Substitutions in a minibinder against nucleoside 2-deoxyribosyltransferase

Target, from Streptosporangiales: MKMGTTERKLFVCYALEGEPLEELQERLELISMGAQDAGFKTYAHIRDAQGWRLNGTPVKEVLEAAFAEIRNADAVLLDLTSSSGRSRRVGLNIEAGYAKALGKPILALWREPDRPNKTTDLADHERSYEHMDQIRRLTGELLSEINVPSVTTV

Starting binder, 94 residues: HNLADREVSARPFLEYVQRYRAERRASGAAAGDTAEEEAQADRAERELERLVAADGDHRLPLEDFLYYLALTRFAEEDDGAVRVYELWKYLLSQ

The two are predicted to dock like this:
């Protein structure tokens, strides 16, 4: 069943600083495919506002766009994968805390064995993965667990 | 009732940021900060100080404080998202 006027929205939080861009891009693409399988359109700033470029966009402009997207999102997914083990995640943390304060469903995805304890405990639902090819399915599973108003099919 | 439209006093926010930054320095968590990161945070804190000095009851939309959180690198640690959430609850209760 399909509805052309109301597509559910997923905001994706990720760490950029200290993360290999190629790997982040692959993860975000897999998340996007999994979300699409579950009827969600994703927003990820690096993709949707910057075209995968690391430009000098002012921090204020980035955050203002993110807050607007979070306000309009039906859910928020935290990509908690960290290649360095101790990412500098100011942006992700601010976005997650804001989303939680707004009462948005929070979903977390992390790579075994490195569960980020405090941040992951903020989420309403979580999944872990060992291999990149699991991310698409696990994203869909996470989204199936949230109670988001359904669109009526035509 | 829209959270984005709520205004919050700058003084308790400034005090929270100053305490956080002092805690980061005392714990050694700030040792990895670059000179540019430190300078950016200092500029943001001084801007907040000027706002509060000019009007101790100065109020800003809640989302403007998110901007200052980013610039001061507030909540960078592993528990940062929880700290941000608790900060919002605190500020909204004032």
């Amino acid at each position: 069943m399909k509805m052309g006027t109301t597509e559910r929205k997923l905001f994706v939080c990720y760490a950029l600083e200290g993360e290999p861009l190629e790997e982040l891009q692959e993860r975000l693409e897999l998340i996007s495919m999994g979300a699409q399988d579950a009827g969600f359109k994703t927003y990820a700033h690096i993709r949707d506002a910057q075209g995968w470029r690391l430009n000098g966009t002012p921090v204020k402009e980035v955050l203002e766009a993110a807050f607007a997207e979070i306000r309009n999102a039906d859910a928020v997914l935290l990509d908690l994968t960290s290649s360095s083990g101790r990412s500098r995640r100011v942006g992700l943390n601010i976005e997650a805390g804001y989303a939680k304060a707004l009462g948005k469903p929070i979903l977390a995805l992390w790579r075994e064995p490195d569960r980020p304890n405090k941040t992951t405990d903020l989420a309403d639902h979580e999944r872990s993965y060992e291999h990149m090819d699991q991310i698409r399915r696990l994203t869909g599973e996470l989204l199936s667990e949230i109670n988001v108003p359904s669109v009526t099919t035509v | 009732h829209n959270l984005a439209d709520r205004e919050v006093s700058a003084r308790p926010f400034l005090e929270y940021v100053q305490r956080y930054r002092a805690e980061r320095r005392a714990s050694g968590a700030a040792a990895g900060d670059t000179a540019e990161e430190e300078a950016q945070a200092d500029r943001a804190e001084r801007e907040l100080e000027r706002l509060v000095a000019a009007d101790g009851d100065h109020r800003l939309p809640l989302e403007d404080f998110l901007y200052y959180l980013a610039l001061t690198r507030f909540a960078e640690e592993d528990d940062g998202a929880v700290r941000v959430y608790e900060l919002w609850k605190y500020l909204l209760s004032q």

The site was a largely helical surface of the target, with hydrophobic F67, I94, Y98, A101 and L102, polar N93, and basic R71 and R88. The binder met it mainly through helices 3 and 4 and the loop between them. All structures were predicted, and every verdict on binding was computed from them rather than measured.

The first variant changed F to P at loop position 74 and A to G at position 81 in helix 4. F74 had grazed target V90, and A81 had rested on target N93. With both in the binder, predicted affinity rose sharply, and this became the best design so far. P74 made no steady contact, while the G81 backbone hydrogen-bonded to N93. Binder L3 and A4 gained backbone hydrogen bonds to target A101. Losing the methyl may have let helix 4 sit closer, though proline could also have stiffened the loop.

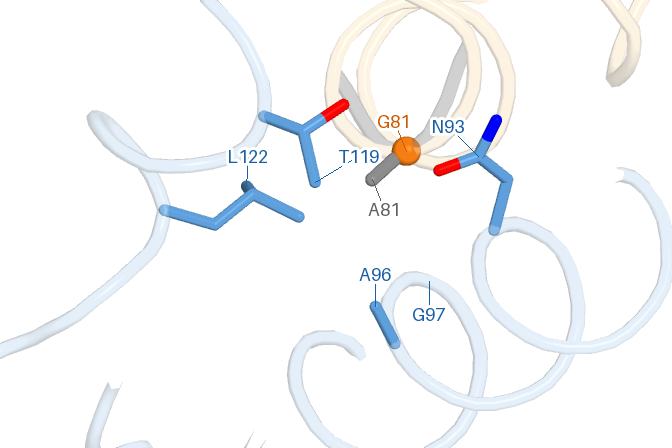
A to G at position 81 near target N93, G97 and T119, with the old side chain gray, the new one orange and target residues blue. Throughout, dashed lines are the polar contacts of just the one model drawn; the text follows the consensus of the predictions, so the two can differ.

Next came L to E at position 71 in helix 3 and E to P at loop position 76. L71 had packed on target V59, and E76 had formed a salt bridge with target R88. The pair greatly weakened predicted affinity. E71 found no steady partner, and P76 only skimmed the surface. Giving up both a hydrophobic contact and a charge pair probably explained it.

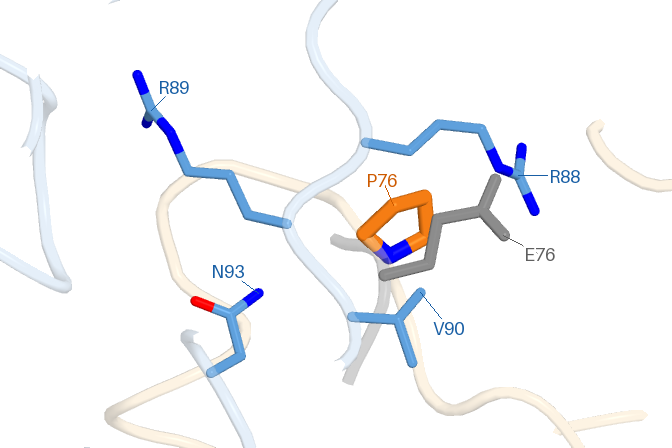
E to P at position 76, with target R88, R89, V90 and N93.

A to D at position 4 was paired with L to P at position 66 in helix 3. A4 had contacted target A101 and L102, and L66 had lain against target F67, I94 and Y98. Set against the best design so far, modelled binding was far inferior. The pose shifted, with D4 just reaching target R71 and P66 grazing target L63. Proline likely disturbed the helix while removing a central hydrophobic side chain.

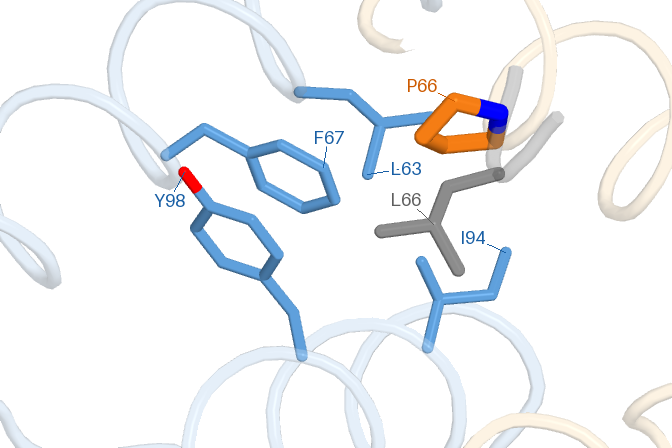
L to P at position 66, with target L63, F67, I94 and Y98.

Another variant carried P to A at position 12 in helix 1, which had no steady contact, and E to D at position 76, the partner of target R88. With these in place, predicted affinity fell steeply. D76 kept the salt bridge and packed on target V90, but the N-terminal hydrogen bonds to target A101 disappeared. The local contacts did not explain so large a drop.

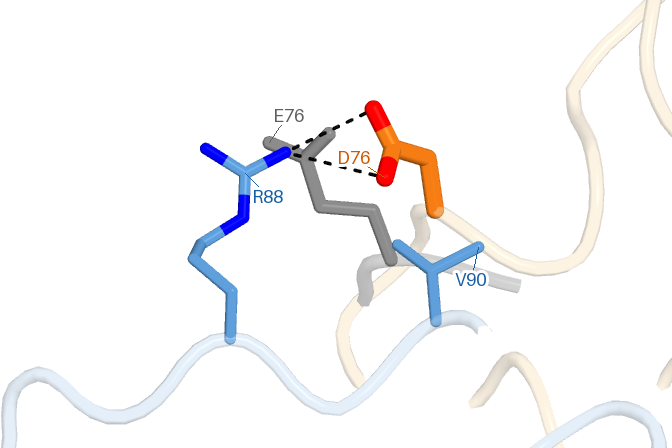
E to D at position 76, with target R88 and V90.

L to I at position 3 came with E to K at position 63 in helix 3. The L3 backbone had bonded to target A101. E63 had paired with target R71, hydrogen-bonded to target Y98 and packed on target F67. The substitutions weakened computed affinity severely. I3 packed on target Y98 and L102, but K63 held nothing steadily, plausibly because lysine could not replace an acid facing arginine.

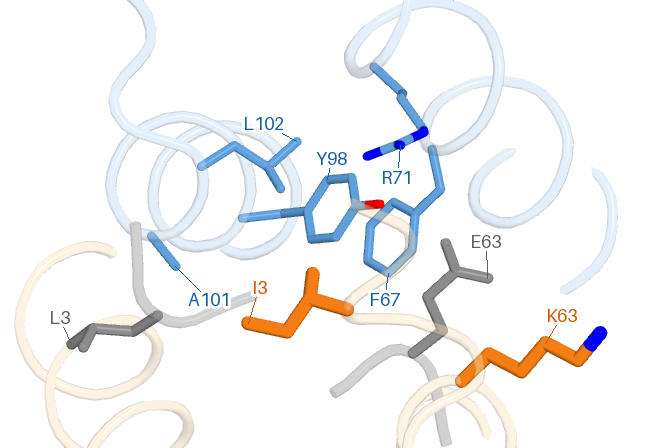
E to K at position 63 and L to I at position 3, with target F67, R71, Y98, A101 and L102.

Then came N to P at position 2 and E to S at position 37 in helix 2. N2 had touched target L102, and E37 had bridged to target R88 while lying near the like-charged target E17. Predicted binding proved far poorer than in the best design so far. Neither new residue made steady contact, and binder A4 lost its hold. The missing salt bridge or a loosened N-terminus could have been responsible.

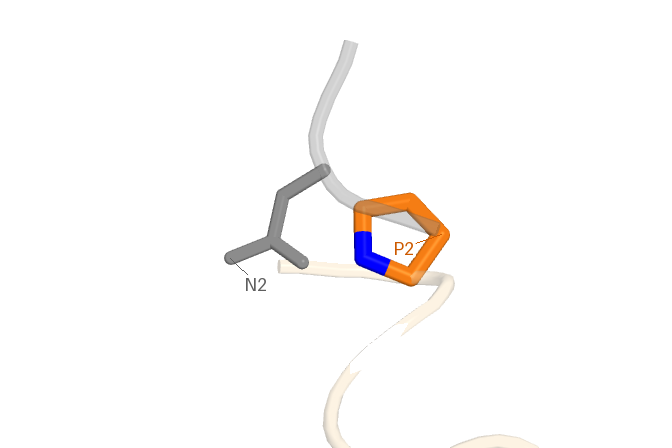
N to P at position 2, with the old binder laid onto the new pose and no target residue near enough to draw.

Helix 3 next took L to M at position 62 and E to Q at position 63. L62 had packed on target Y98, beside the E63 salt bridge to target R71. With both introduced, predicted affinity dropped a long way. The pose moved, M62 scarcely reached Y98, and Q63 lay against target E64 instead. As with lysine, this suggested that position 63 needed its negative charge.

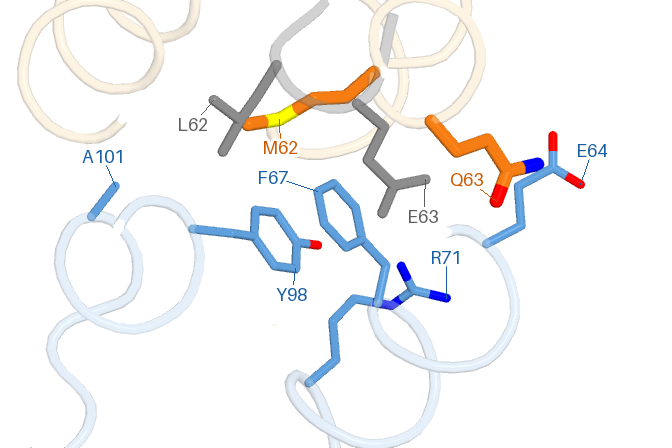
E to Q at position 63 and L to M at position 62, with target E64, F67, R71 and Y98.

L to N at position 62 and L to F at position 71 replaced the leucines touching target Y98 and V59, respectively. This greatly reduced modelled affinity. F71 still packed on V59, whereas N62 made no steady contact. Asparagine was probably a poor partner for the aromatic ring, though the bulk of F71 may also have mattered.

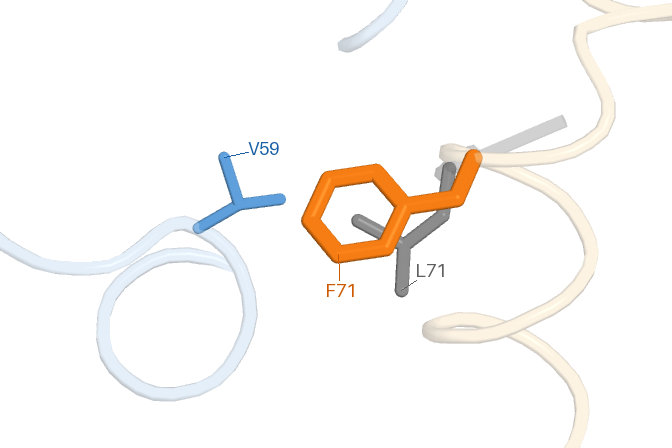
L to F at position 71, with target V59.

L to I at position 71 was combined with V to T at position 82 in helix 4. L71 had contacted target V59, and V82 had packed on target K118 and L122. Compared with the best design so far, predicted binding was inferior. I71 kept its contact, but T82 only brushed its neighbors, perhaps because a hydroxyl suited that patch less than a methyl.

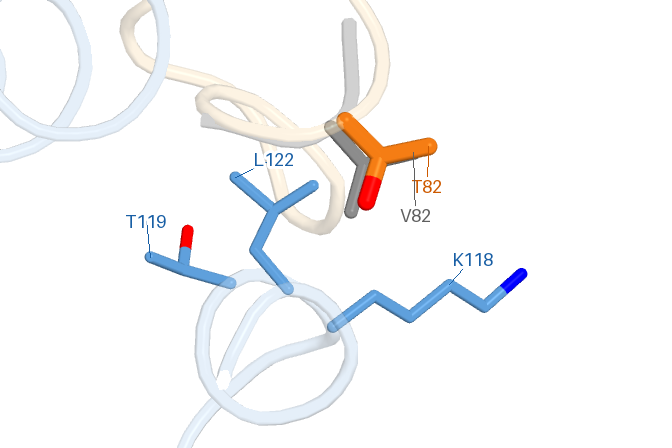
V to T at position 82, with target K118, T119 and L122.

D to N at loop position 57 and T to D at position 72 in helix 3 altered residues with no steady target contact. Once they went in, computed affinity fell heavily. Neither replacement engaged the target, yet the N-terminal bonds to target A101 were lost. The contacts offered no direct cause.

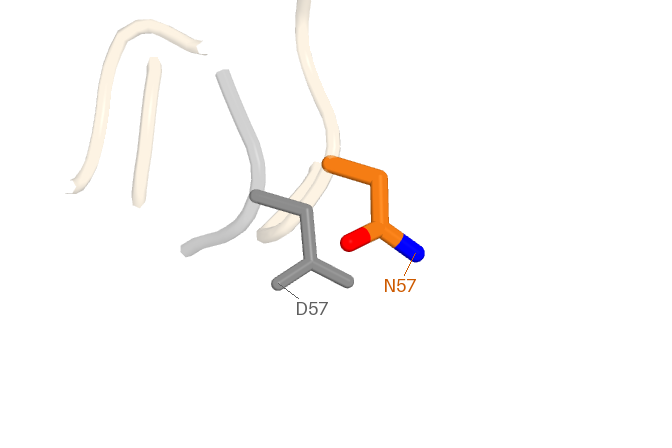
D to N at position 57, with no target residue near enough to draw.

Helix 4 then received V to A at position 84 and E to N at position 86. V84 had packed on target G97, and E86 had no steady partner. The pair improved predicted affinity, and this became the best design so far, retaining P74 and G81. Neither new residue made steady contact, and binder G81 lost its hydrogen bond to target N93. The contacts did not account for the gain, though a smaller residue might have eased the fit against G97.

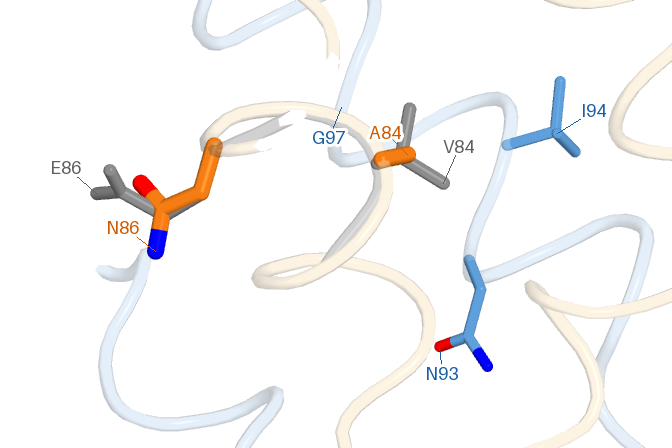
V to A at position 84 and E to N at position 86, with target N93, I94 and G97.

L to Y at position 69 and A to D at position 70 changed helix 3 residues that both packed on target I94. Against the new best design so far, modelled binding was much weaker. Y69 still reached I94, but D70 only grazed target R88 and V90. The pose shifted, and binder E37 lost its salt bridge to R88. Added bulk and charge probably fitted this hydrophobic spot badly.

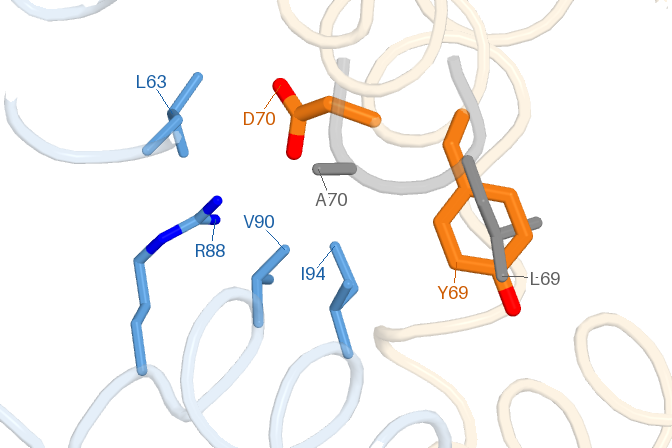
A to D at position 70 and L to Y at position 69, with target L63, R88, V90 and I94.

L to I at position 69 came with G to E at position 81. L69 had rested on target I94, and G81 had lightly touched target N93, G97, T119 and L122. With these substitutions, predicted affinity plunged. No reliable placement emerged, so new contacts could not be read. Glutamate may have been too large for that space.

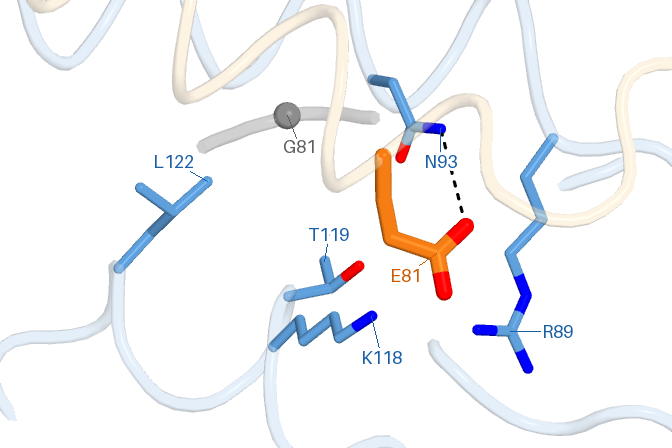
G to E at position 81, with target R89, N93, K118, T119 and L122.

L to F at position 71 returned, alongside D to S at loop position 78. L71 had packed on target V59, and D78 had skimmed target K118 and T119. The combination greatly weakened predicted affinity. The model could not place the binder with confidence, leaving the cause open, although F71 had also featured in an earlier loss.

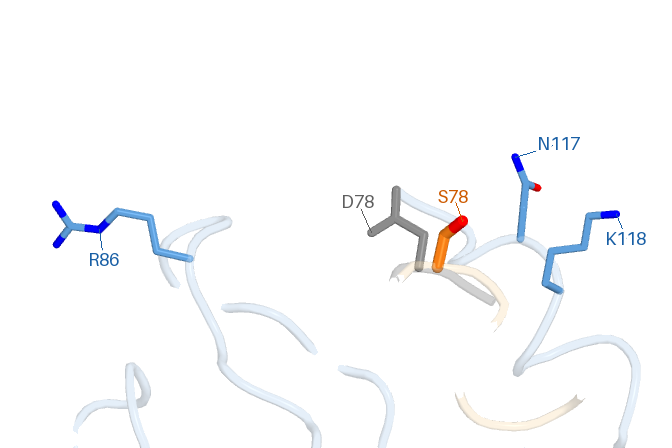
D to S at position 78, with target R86, N117 and K118.

E to D at position 36 in helix 2, which had no steady contact, was joined by G to A at position 81, which had lain close to target N93. Predicted binding fell far short of the best design so far. D36 stayed unengaged, A81 packed on N93, and the pose shifted, breaking the bridge from binder E37 to target R88. Even a methyl seemed too much at position 81, though no variant tested it alone.

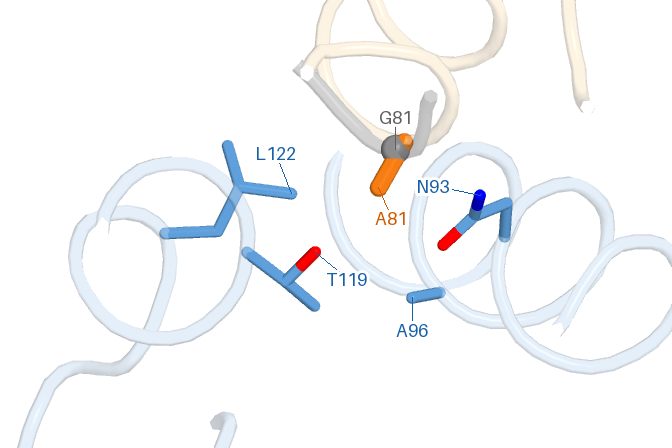
G to A at position 81, with target N93, A96, T119 and L122.

The overall best design carried P74, G81, A84 and N86. Its interface was confidently modelled, and its predicted binding was far better than that of the start.

Final binder: HNLADREVSARPFLEYVQRYRAERRASGAAAGDTAEEEAQADRAERELERLVAADGDHRLPLEDFLYYLALTRPAEEDDGGVRAYNLWKYLLSQ

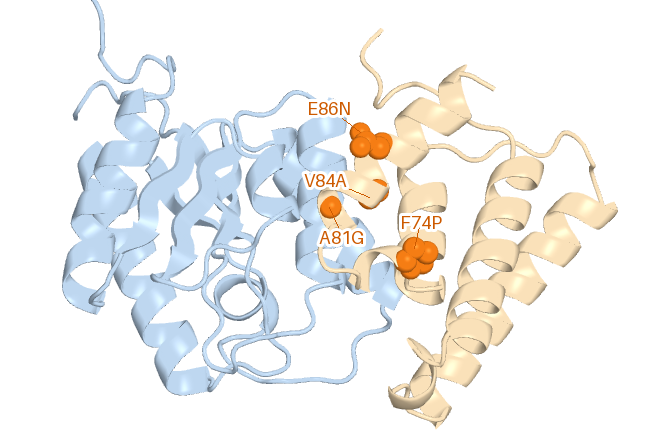
The final complex, with the target pale blue, the binder pale orange and side chains that differ from the start as orange spheres.

Substitutions always came in pairs, so preferences at single positions remained inferences. The predictions favored a hydrophobic face on binder helix 3: L62 and L66 on target Y98, L66, L69 and A70 on target I94, and L71 on target V59. They favored acids facing the target's arginines, with binder E63 at R71 and binder D33, E37 and E76 around R88. In helix 4 they favored glycine at 81, alanine at 84 and a nonpolar V82 against target L122, together with P74 in the preceding loop and N86. They disfavored proline at 66, loss of the acid at 63, polar or bulkier residues on the hydrophobic face, and either side chain tried at 81.